The target is human PRELI domain-containing protein 2 (PRELID2): MGVSVDVHQVYKYPFEQVVASFLRKYPNPMDKNVISVKIMEEKRDESTGVIYRKRIAICQNVVPEILRKSLSTLVILCWKKVSILKVPNIQLEEESWLNPRERNMAIRSHCLTWTQYASMKEESVFRESMENPNWTEFIQRGRISITGVGFLNCVLETFASTFLRQGAQKGIRIMEMLLKEQCGAPLAE

The starting binder is an antibody Fv: VH: QVQLQESGAGLVKPSETLSLTCGVAGGSFSGYYWSWIRQPPGKGLEWIGEIYHSGSTSYNPSLKSRVTISVDTSKSQFSLKLSSVTAADTAVYYCARDESWYDLSGYFDYWGQGTLVTVSS VL: DIQMTQSPSILSASVGDRVTITCRASQSISSWLAWYQQKPGKAPTLVIYDASSLESGVPSRFSGTESGTEFTLTISSLQPDDFATYYCQQYDSYPLTFGQGTKLEIK

Computed backbone of the complex, before any changes:
């Protein structure tokens, strides 16, 4: 059992600009939810030019605030009964494969926190658009599966799917703002 | 229960620098964007700029050449300096907390009471 | 800069009326719009965020809707406490901008 959220967006900017803006988003100390980021591994394949990176991010746990704003009594009761959700920080593992020659980047992330009760994974791809080489296609799939809280699993998964959709929408707007600030108006065909 | 309080001189002479401080109590200072917003008497609201606890700033382009926002996280305070003021800078100045998702500015869920700053010629 | 144009500038109404206030963005801002209420001599207070989400503690007679670049704040049955000036604000892109305000007065 689990829920997934799929997102597809085209940024009207070249691949290199989109990737540069994306990479500034995460090691940026201005991100209020990211406390620290440590590069655990980085490898470059000389034959292909692919750059692999593994990072661990420590993030502020925003679940308590999100649940506090919820009007659902069941979500609040689940929060009160599952004390492990109240940890102050969460850990995320991110792996990325940047291929400058083929102008694509694959990203996988998953949560290292709460693994006894939940699987939270995300896969993303940035690639040159087939319609216009000056545009970048973004495809993201987030998936959450909750176990170990009995009959409340489905309720928490349904709430989480709504939250993932809203987060993806805000993430897209963040990228568009960064691109406008750093790269100017979007490129038209 | 976040509380914000503006302080500073209420009267500033033309060509001088307007300086205000906002103290934040009752909540976490870190992890939020903090904004200055002004309202000329009888008129609407204008966003001046914002700052994050790291010191990173974004300013309204209309004011960018004259504005500096700074932060002192050890005191849970942030401040505004607006240089070379004229009568057009007379306004009520508000500090506000930016309820943001991720690292983007958003809407303002807590506001200070506001302080009137008059620029007299 | 994104211009936010509110209408009407002044709205006269009686207690119990249903009132609507509109705000139009000069370009698409998705749902990134907030509504504020401001009483004379006081700071603004948040009413609606994300175009239609009601802030905690705000009466359910307030609601927000959107259609394209047009956003509407509705008060279903006006109460004496609702006479104030209302502002919309976009947070799609910098600089953050507000509408010029709509004053809601007793008829």
């Amino acid at each position: 059992m689990g829920v997934s959220v799929d997102v597809h967006q085209v940024y009207k900017y070249p691949f290199e600009q989109v990737v540069a803006s994306f990479l500034r988003k995460y090691p940026n100390p201005m991100d209020k939810n990211v406390i620290s980021v440590k590069i655990m591994e980085e490898k470059r394949d000389e034959s292909t030019g692919v750059i692999y990176r593994k990072r661990i991010a420590i993030c502020q746990n925003v679940v308590p605030e999100i649940l506090r704003k919820s009007l659902s009594t069941l979500v609040i009761l689940c929060w009160k009964k599952v004390s492990i959700l109240k940890v102050p920080n969460i850990q995320l593992e991110e792996e990325s494969w940047l291929n400058p020659r083929e102008r694509n980047m694959a990203i996988r992330s998953h949560c290292l926190t709460w693994t006894q009760y939940a699987s939270m994974k995300e896969e993303s791809v940035f690639r040159e658009s087939m319609e216009n080489p000056n545009w970048t296609e973004f495809i993201q799939r987030g998936r959450i599966s909750i176990t170990g809280v009995g009959f409340l699993n489905c309720v928490l998964e349904t709430f989480a799917s709504t939250f993932l959709r809203q987060g993806a929408q805000k993430g897209i707007r963040i990228m568009e703002m960064l691109l406008k600030e750093q790269c100017g108006a979007p490129l038209a065909e | 229960q976040v509380q914000l309080q503006e302080s500073g001189a209420g009267l500033v002479k033309p060509s001088e620098t307007l300086s205000l401080t906002c103290g934040v109590a009752g909540g976490s200072f870190s992890g939020y964007y903090w904004s200055w917003i002004r309202q000329p008497p009888g008129k609407g609201l204008e966003w001046i700029g914002e700052i994050y606890h790291s010191g990173s700033t974004s300013y309204n382009p209309s004011l960018k050449s004259r504005v500096t926002i700074s932060v002192d996280t050890s005191k849970s305070q942030f401040s505004l300096k607006l240089s070379s003021v004229t009568a057009a800078d007379t306004a009520v100045y508000y500090c506000a907390r930016d309820e943001s998702w991720y690292d983007l500015s958003g809407y303002f869920d807590y506001w200070g009471q506001g302080t009137l700053v008059t620029v007299s010629s | 800069d994104i211009q936010m144009t509110q209408s009407p500038s002044i709205l006269s109404a009686s207690v119990g009326d249903r009132v609507t206030i509109t705000c139009r963005a000069s370009q698409s801002i998705s749902s990134w719009l907030a509504w504020y209420q401001q009483k004379p001599g006081k700071a603004p207070t948040l009413v609606i965020y994300d175009a239609s989400s009601l802030e905690s503690g705000v009466p359910s007679r307030f609601s927000g809707t959107e259609s394209g670049t047009e956003f509407t704040l509705t008060i279903s049955s006006l109460q004496p406490d609702d006479f104030a000036t209302y502002y919309c604000q976009q947070y799609d892109s910098y600089p953050l901008t507000f509408g010029q305000g709509t004053k809601l007065e007793i008829k």

The site lies mostly on the target's β-strands, where charged side chains such as Arg108, Lys121, Glu123 and Arg141 mix with hydrophobic ones such as Trp97, Val125 and Ile139. Binder residues carry HC or LC for the heavy or light chain, and unprefixed residues belong to the target. Numbering is sequential along each chain and follows no antibody scheme.

All structures and binding outcomes here are computed, not measured. Each round makes swaps in the parent, the best design so far. The first parent is the starting Fv, which has no reliable placement on the target.

## Round 1: Two tryptophans

What does HC Trp101Tyr/LC Trp32Tyr do in CDR-H3 and CDR-L1? The calculation rates it as poorly as the parent. The rings become smaller and gain hydroxyls, but neither design docks convincingly, so there are no contacts to compare.

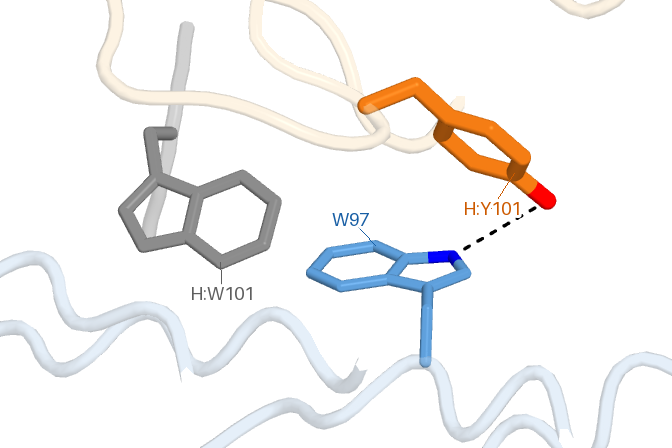
HC Trp101Tyr near Trp97, with the old binder overlaid on the new pose, the old side chain gray, the new one orange and the target blue. The close-ups each come from a single predicted structure, whose polar contacts are dashed; the text goes by what most predictions agree on, which may be fewer bonds.

## Round 2: CDR-H2 and CDR-H3

How does HC Ser54Arg/HC Ser100Trp/HC Trp101Tyr fare? Predicted binding stays just as poor. A positive charge in CDR-H2 and rearranged aromatic bulk in CDR-H3 still leave the placement uncertain.

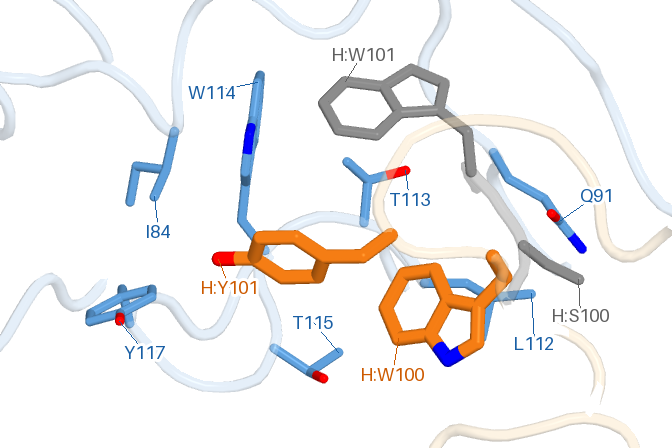
An overlay of HC Ser100Trp/HC Trp101Tyr, with target residues including Leu112, Trp114 and Tyr117.

## Round 3: CDR-H1 and CDR-H2

What comes of the more hydrophobic pair HC Tyr33Trp/HC Ser56Leu? It is neither favored nor disfavored by the calculation. No credible pose emerges, and the starting Fv remains the parent.

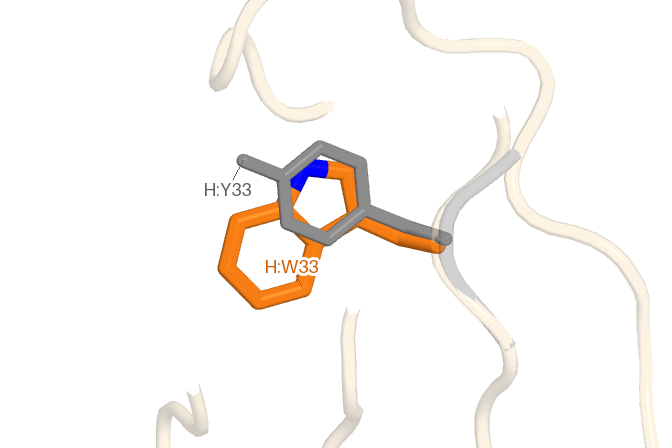
An overlay of HC Tyr33Trp, with no target residue close enough to draw.

## Round 4: HC 56

What happens with HC Ser56Tyr alone in CDR-H2? The design is predicted to bind far more tightly and becomes the parent.

A defined pose appears, in which HC Tyr56 rests against His110 and hydrogen-bonds to the backbone of Met120. Tyrosine probably suits this spot because its ring covers surface while holding a hydroxyl farther out than serine can. The leucine of round 3 could not make that bond, although its accompanying swap clouds the comparison.

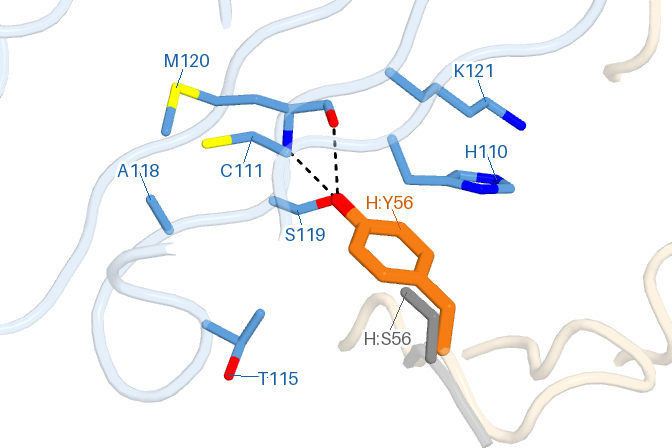
An overlay of HC Ser56Tyr, with target residues including His110, Ser119 and Met120.

## Round 5: HC 53, 101 and 104

How does the new parent respond to HC His53Lys/HC Trp101Tyr/HC Leu104Phe? The calculation strongly disfavors the combination.

In the parent, HC His53 grazes Glu95, HC Trp101 lies against Trp97, and HC Leu104 contacts Glu123, Ile139 and Arg141. The variant has no dependable pose, so the loss cannot be traced to any one swap.

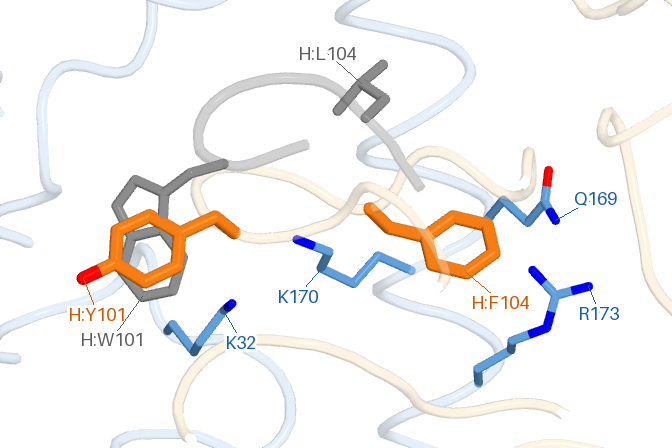
An overlay of HC Trp101Tyr/HC Leu104Phe, with Lys32, Gln169, Lys170 and Arg173.

## Round 6: HC 53 and 101

What about HC His53Lys/HC Trp101Tyr, leaving HC Leu104 in place? This pair is predicted to bind far more weakly than the parent.

Placement again becomes uncertain, so phenylalanine is not needed for the loss. Disturbing the contact with Glu95, Trp97 or both may be responsible.

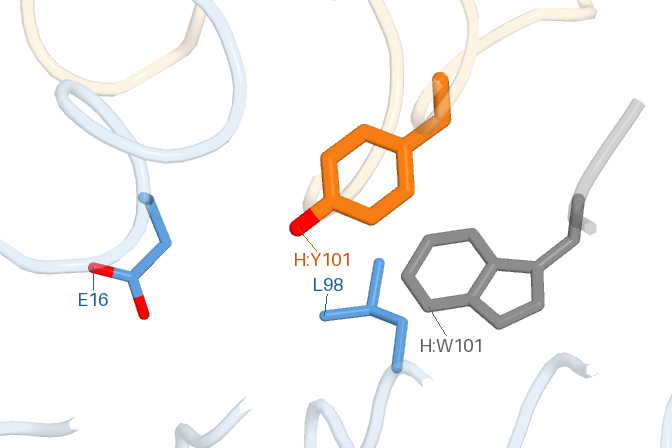
An overlay of HC Trp101Tyr, with Glu16 and Leu98.

## Round 7: CDR-H3 and CDR-L2

What is the effect of HC Trp101Tyr/LC Asp50Lys? The calculation favors it, and both swaps pass into the parent.

HC Tyr101 sits against Trp97 as the tryptophan did. LC Asp50 had no stable target contact, and its lysine replacement lies near Arg127, a pairing of like charges that does not explain the gain. Elsewhere, HC Tyr52 gains a hydrogen bond to Arg108, and HC Tyr56 reaches Leu112 and bonds to the Cys111 backbone, while HC Tyr102 leaves Ala106. Better seating of CDR-H2 may be the benefit, but neither swap can take sole credit.

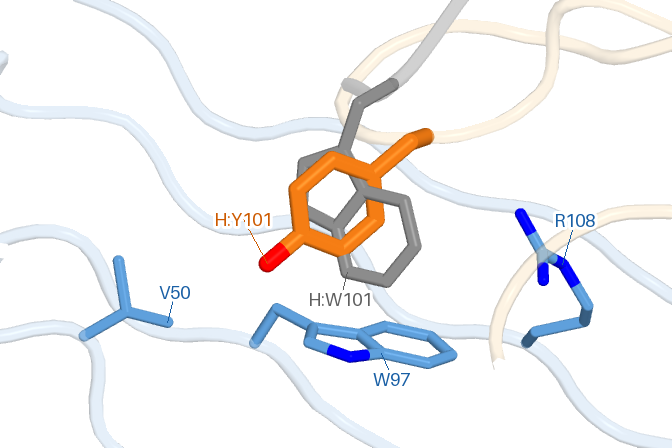
HC Trp101Tyr beside Val50, Trp97 and Arg108.

## Round 8: HC 56 and 100 with LC 50

Where does HC Tyr56Ser/HC Ser100Trp/LC Lys50Asp lead? Predicted binding is much weaker, and the parent stands.

The swaps remove the ring that lay on His110, Leu112 and Thr115, along with its hydrogen bonds to the target backbone. They also replace the serine bonded to Arg108. No trustworthy pose remains, plausibly in part because CDR-H2 has lost its anchor.

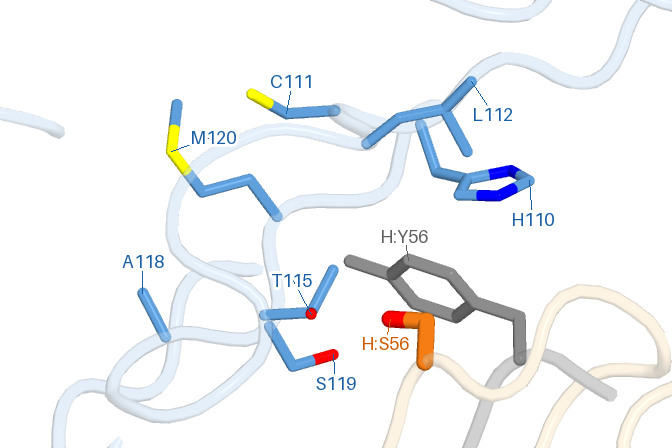
HC Tyr56Ser amid target residues including His110, Leu112 and Met120.

## Round 9: HC 56 and 100 with LC 31

And HC Tyr56Ser/HC Ser100Trp/LC Ser31Tyr? This design is predicted to bind more weakly than the parent.

A pose survives, but HC Ser56 makes no lasting contact. HC Trp100 trades hydrogen bonding to Arg108 for packing against Trp97, Ala106 and Arg108, and LC Tyr31 in CDR-L1 only brushes Ile139. Hydrogen bonds form elsewhere to Asn99, Lys121 and Arg127, while framework packing against Thr147 disappears. The new contacts apparently fail to repay what is lost, including the grip of HC Tyr56.

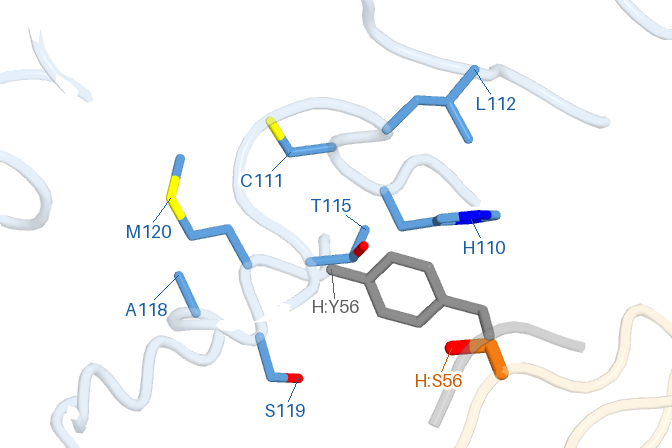
HC Tyr56Ser with target residues including Cys111, Thr115 and Ser119.

## Round 10: HC 100 and 104

What do the larger side chains of HC Ser100Arg/HC Leu104Phe do in CDR-H3? Predicted binding is about unchanged, so neither is kept.

HC Phe104 retains leucine's contacts with Glu123 and Arg141 and adds Ser124, Val125 and Ile139. HC Arg100 loses serine's hydrogen bonds to Arg108 and only skims that like-charged residue, though HC Glu99 now forms a salt bridge with it. Gains and losses may cancel.

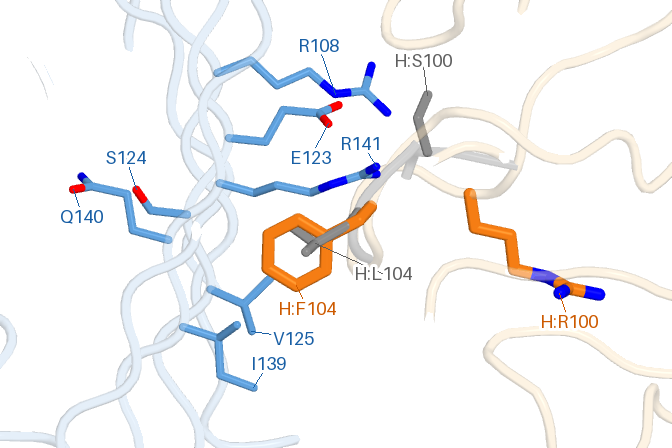
HC Ser100Arg/HC Leu104Phe with target residues including Arg108, Val125 and Ile139.

## Round 11: HC 99

Does removing a CDR-H3 charge with HC Glu99Leu matter? The calculation sees little difference, and the parent stays.

Neither side chain engages the target consistently. Small shifts elsewhere seem to balance, as HC Ser58 gains a hydrogen bond to Lys121 and HC Ser100 loses one to Arg108.

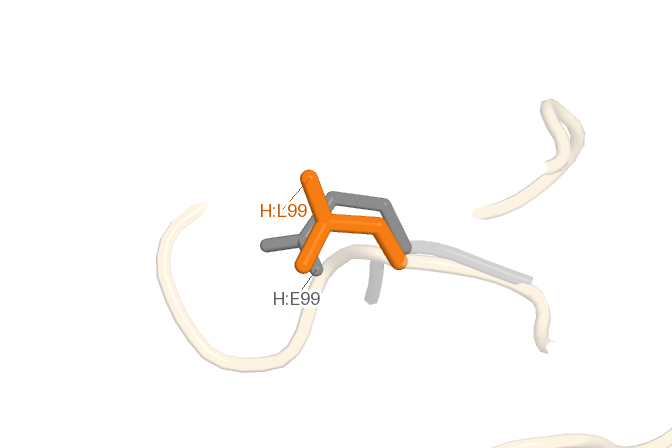
HC Glu99Leu, with no target residue near enough to show.

## Round 12: HC 104

How does HC Leu104Phe fare by itself? It is predicted to bind more tightly and is carried forward.

The ring again spreads beyond Glu123 and Arg141 to Ser124, Val125 and Ile139, probably covering this partly hydrophobic patch better than leucine. The backbones of HC Ser105 and LC Asp92 also gain hydrogen bonds, to Arg143 and Arg141 respectively. Round 10 differs only by HC Ser100Arg, which implies that the arginine offset this benefit.

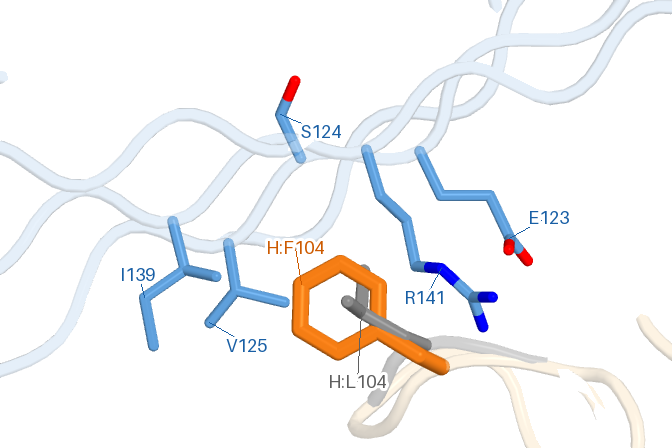
HC Leu104Phe with Glu123, Ser124, Val125, Ile139 and Arg141.

## Round 13: HC 98 and 99

What follows from HC Asp98Gly/HC Glu99Leu at the start of CDR-H3? The pair is heavily disfavored by the calculation.

Neither acid holds a steady contact with the target, yet the variant cannot be placed reliably. Since HC Glu99Leu was tolerated in an earlier parent, suspicion falls on the glycine, which may loosen the loop. That swap is not tested alone.

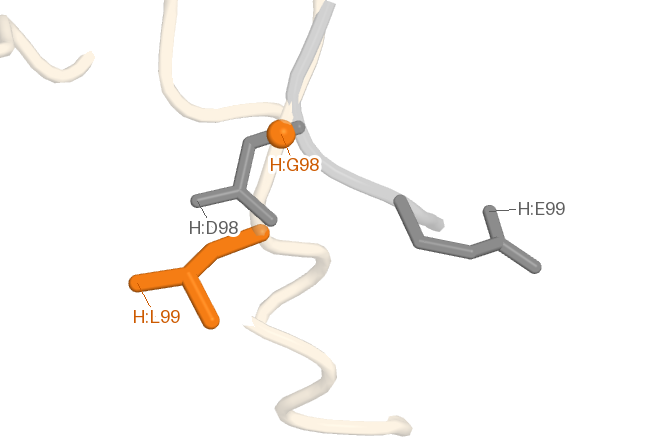
An overlay of HC Asp98Gly/HC Glu99Leu, with no target residue within drawing range.

## Round 14: HC 53 and 100

What does HC His53Lys/HC Ser100Thr change? Predicted binding is roughly level with the parent, which is retained.

Lysine grazes Glu95 just as histidine did, so it is tolerable in this setting despite rounds 5 and 6. HC Thr100 keeps only a light touch on Arg108 in place of a backbone hydrogen bond. HC Tyr52 also loses its bond to Arg108, and HC Tyr102 leaves Trp97. The contacts do not explain why these losses cost so little.

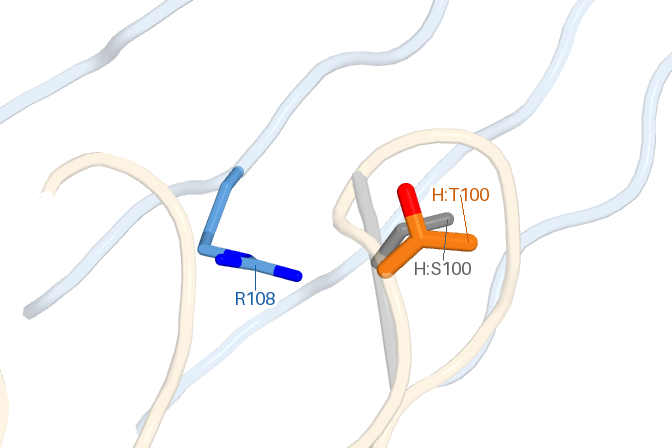
HC Ser100Thr next to Arg108.

## Round 15: HC 58 and 106

How do the added acids of HC Ser58Asp/HC Gly106Asp fare? The variant is predicted to bind more weakly and is set aside.

In CDR-H2, HC Asp58 preserves the hydrogen bond to Ser119. In CDR-H3, HC Asp106 forms salt bridges with Lys121 and Arg143, where glycine only brushed the latter. However, HC Tyr56 loses its bond to Cys111, HC Pro61 leaves Thr147 and HC Tyr102 leaves Trp97. The new charges may shift the fit, or cost more to strip of water than their salt bridges return.

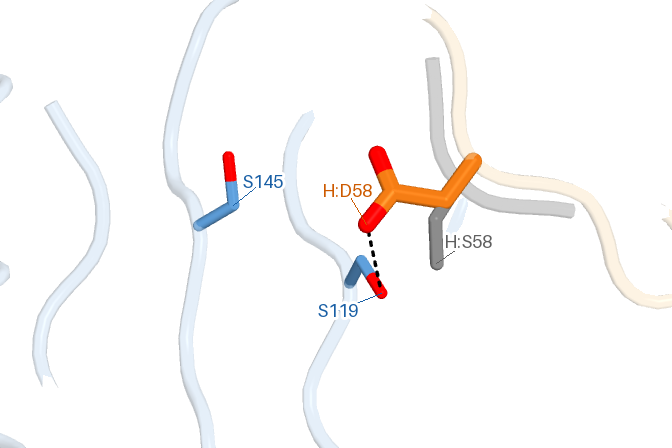
HC Ser58Asp with Ser119 and Ser145.

## The resulting design

The best design comes from round 12. It carries HC Ser56Tyr/HC Trp101Tyr/HC Leu104Phe/LC Asp50Lys, has a confidently modelled interface, and is predicted to bind far more tightly than the start.

Its sequence is: VH: QVQLQESGAGLVKPSETLSLTCGVAGGSFSGYYWSWIRQPPGKGLEWIGEIYHSGYTSYNPSLKSRVTISVDTSKSQFSLKLSSVTAADTAVYYCARDESYYDFSGYFDYWGQGTLVTVSS VL: DIQMTQSPSILSASVGDRVTITCRASQSISSWLAWYQQKPGKAPTLVIYKASSLESGVPSRFSGTESGTEFTLTISSLQPDDFATYYCQQYDSYPLTFGQGTKLEIK

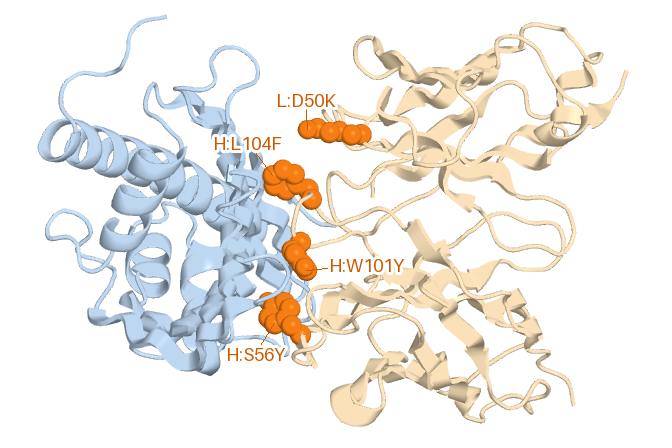
The whole final complex, with the target pale blue, the binder pale orange and the changed side chains as orange spheres.

## What this target wants

The predictions favor aromatic side chains laid against the strands. The clearest cases are tyrosine at HC 56, which packs around His110 and bonds to the target backbone, and phenylalanine at HC 104, over Val125 and Ile139. HC Tyr101, beside Trp97, and LC Lys50 are supported only as a pair.

Largely polar contacts surround these anchors in the model. HC Tyr33 and HC Tyr52 engage Arg108 and His110, HC Glu50 pairs with Lys121, and the small HC Ser105 bonds to Lys121, Glu123, Arg141 and Arg143. LC Trp32 and CDR-L3 cover the target's N-terminal segment and the area around Arg141 and Arg143. These roles rest on the structure, without single swaps to test them.

The predictions argue against serine at HC 56, arginine at HC 100, replacing HC Asp98 and HC Glu99 with glycine and leucine, and adding acids at HC 58 and HC 106 together. Even on this charged surface, they favor well-placed rings over extra salt bridges.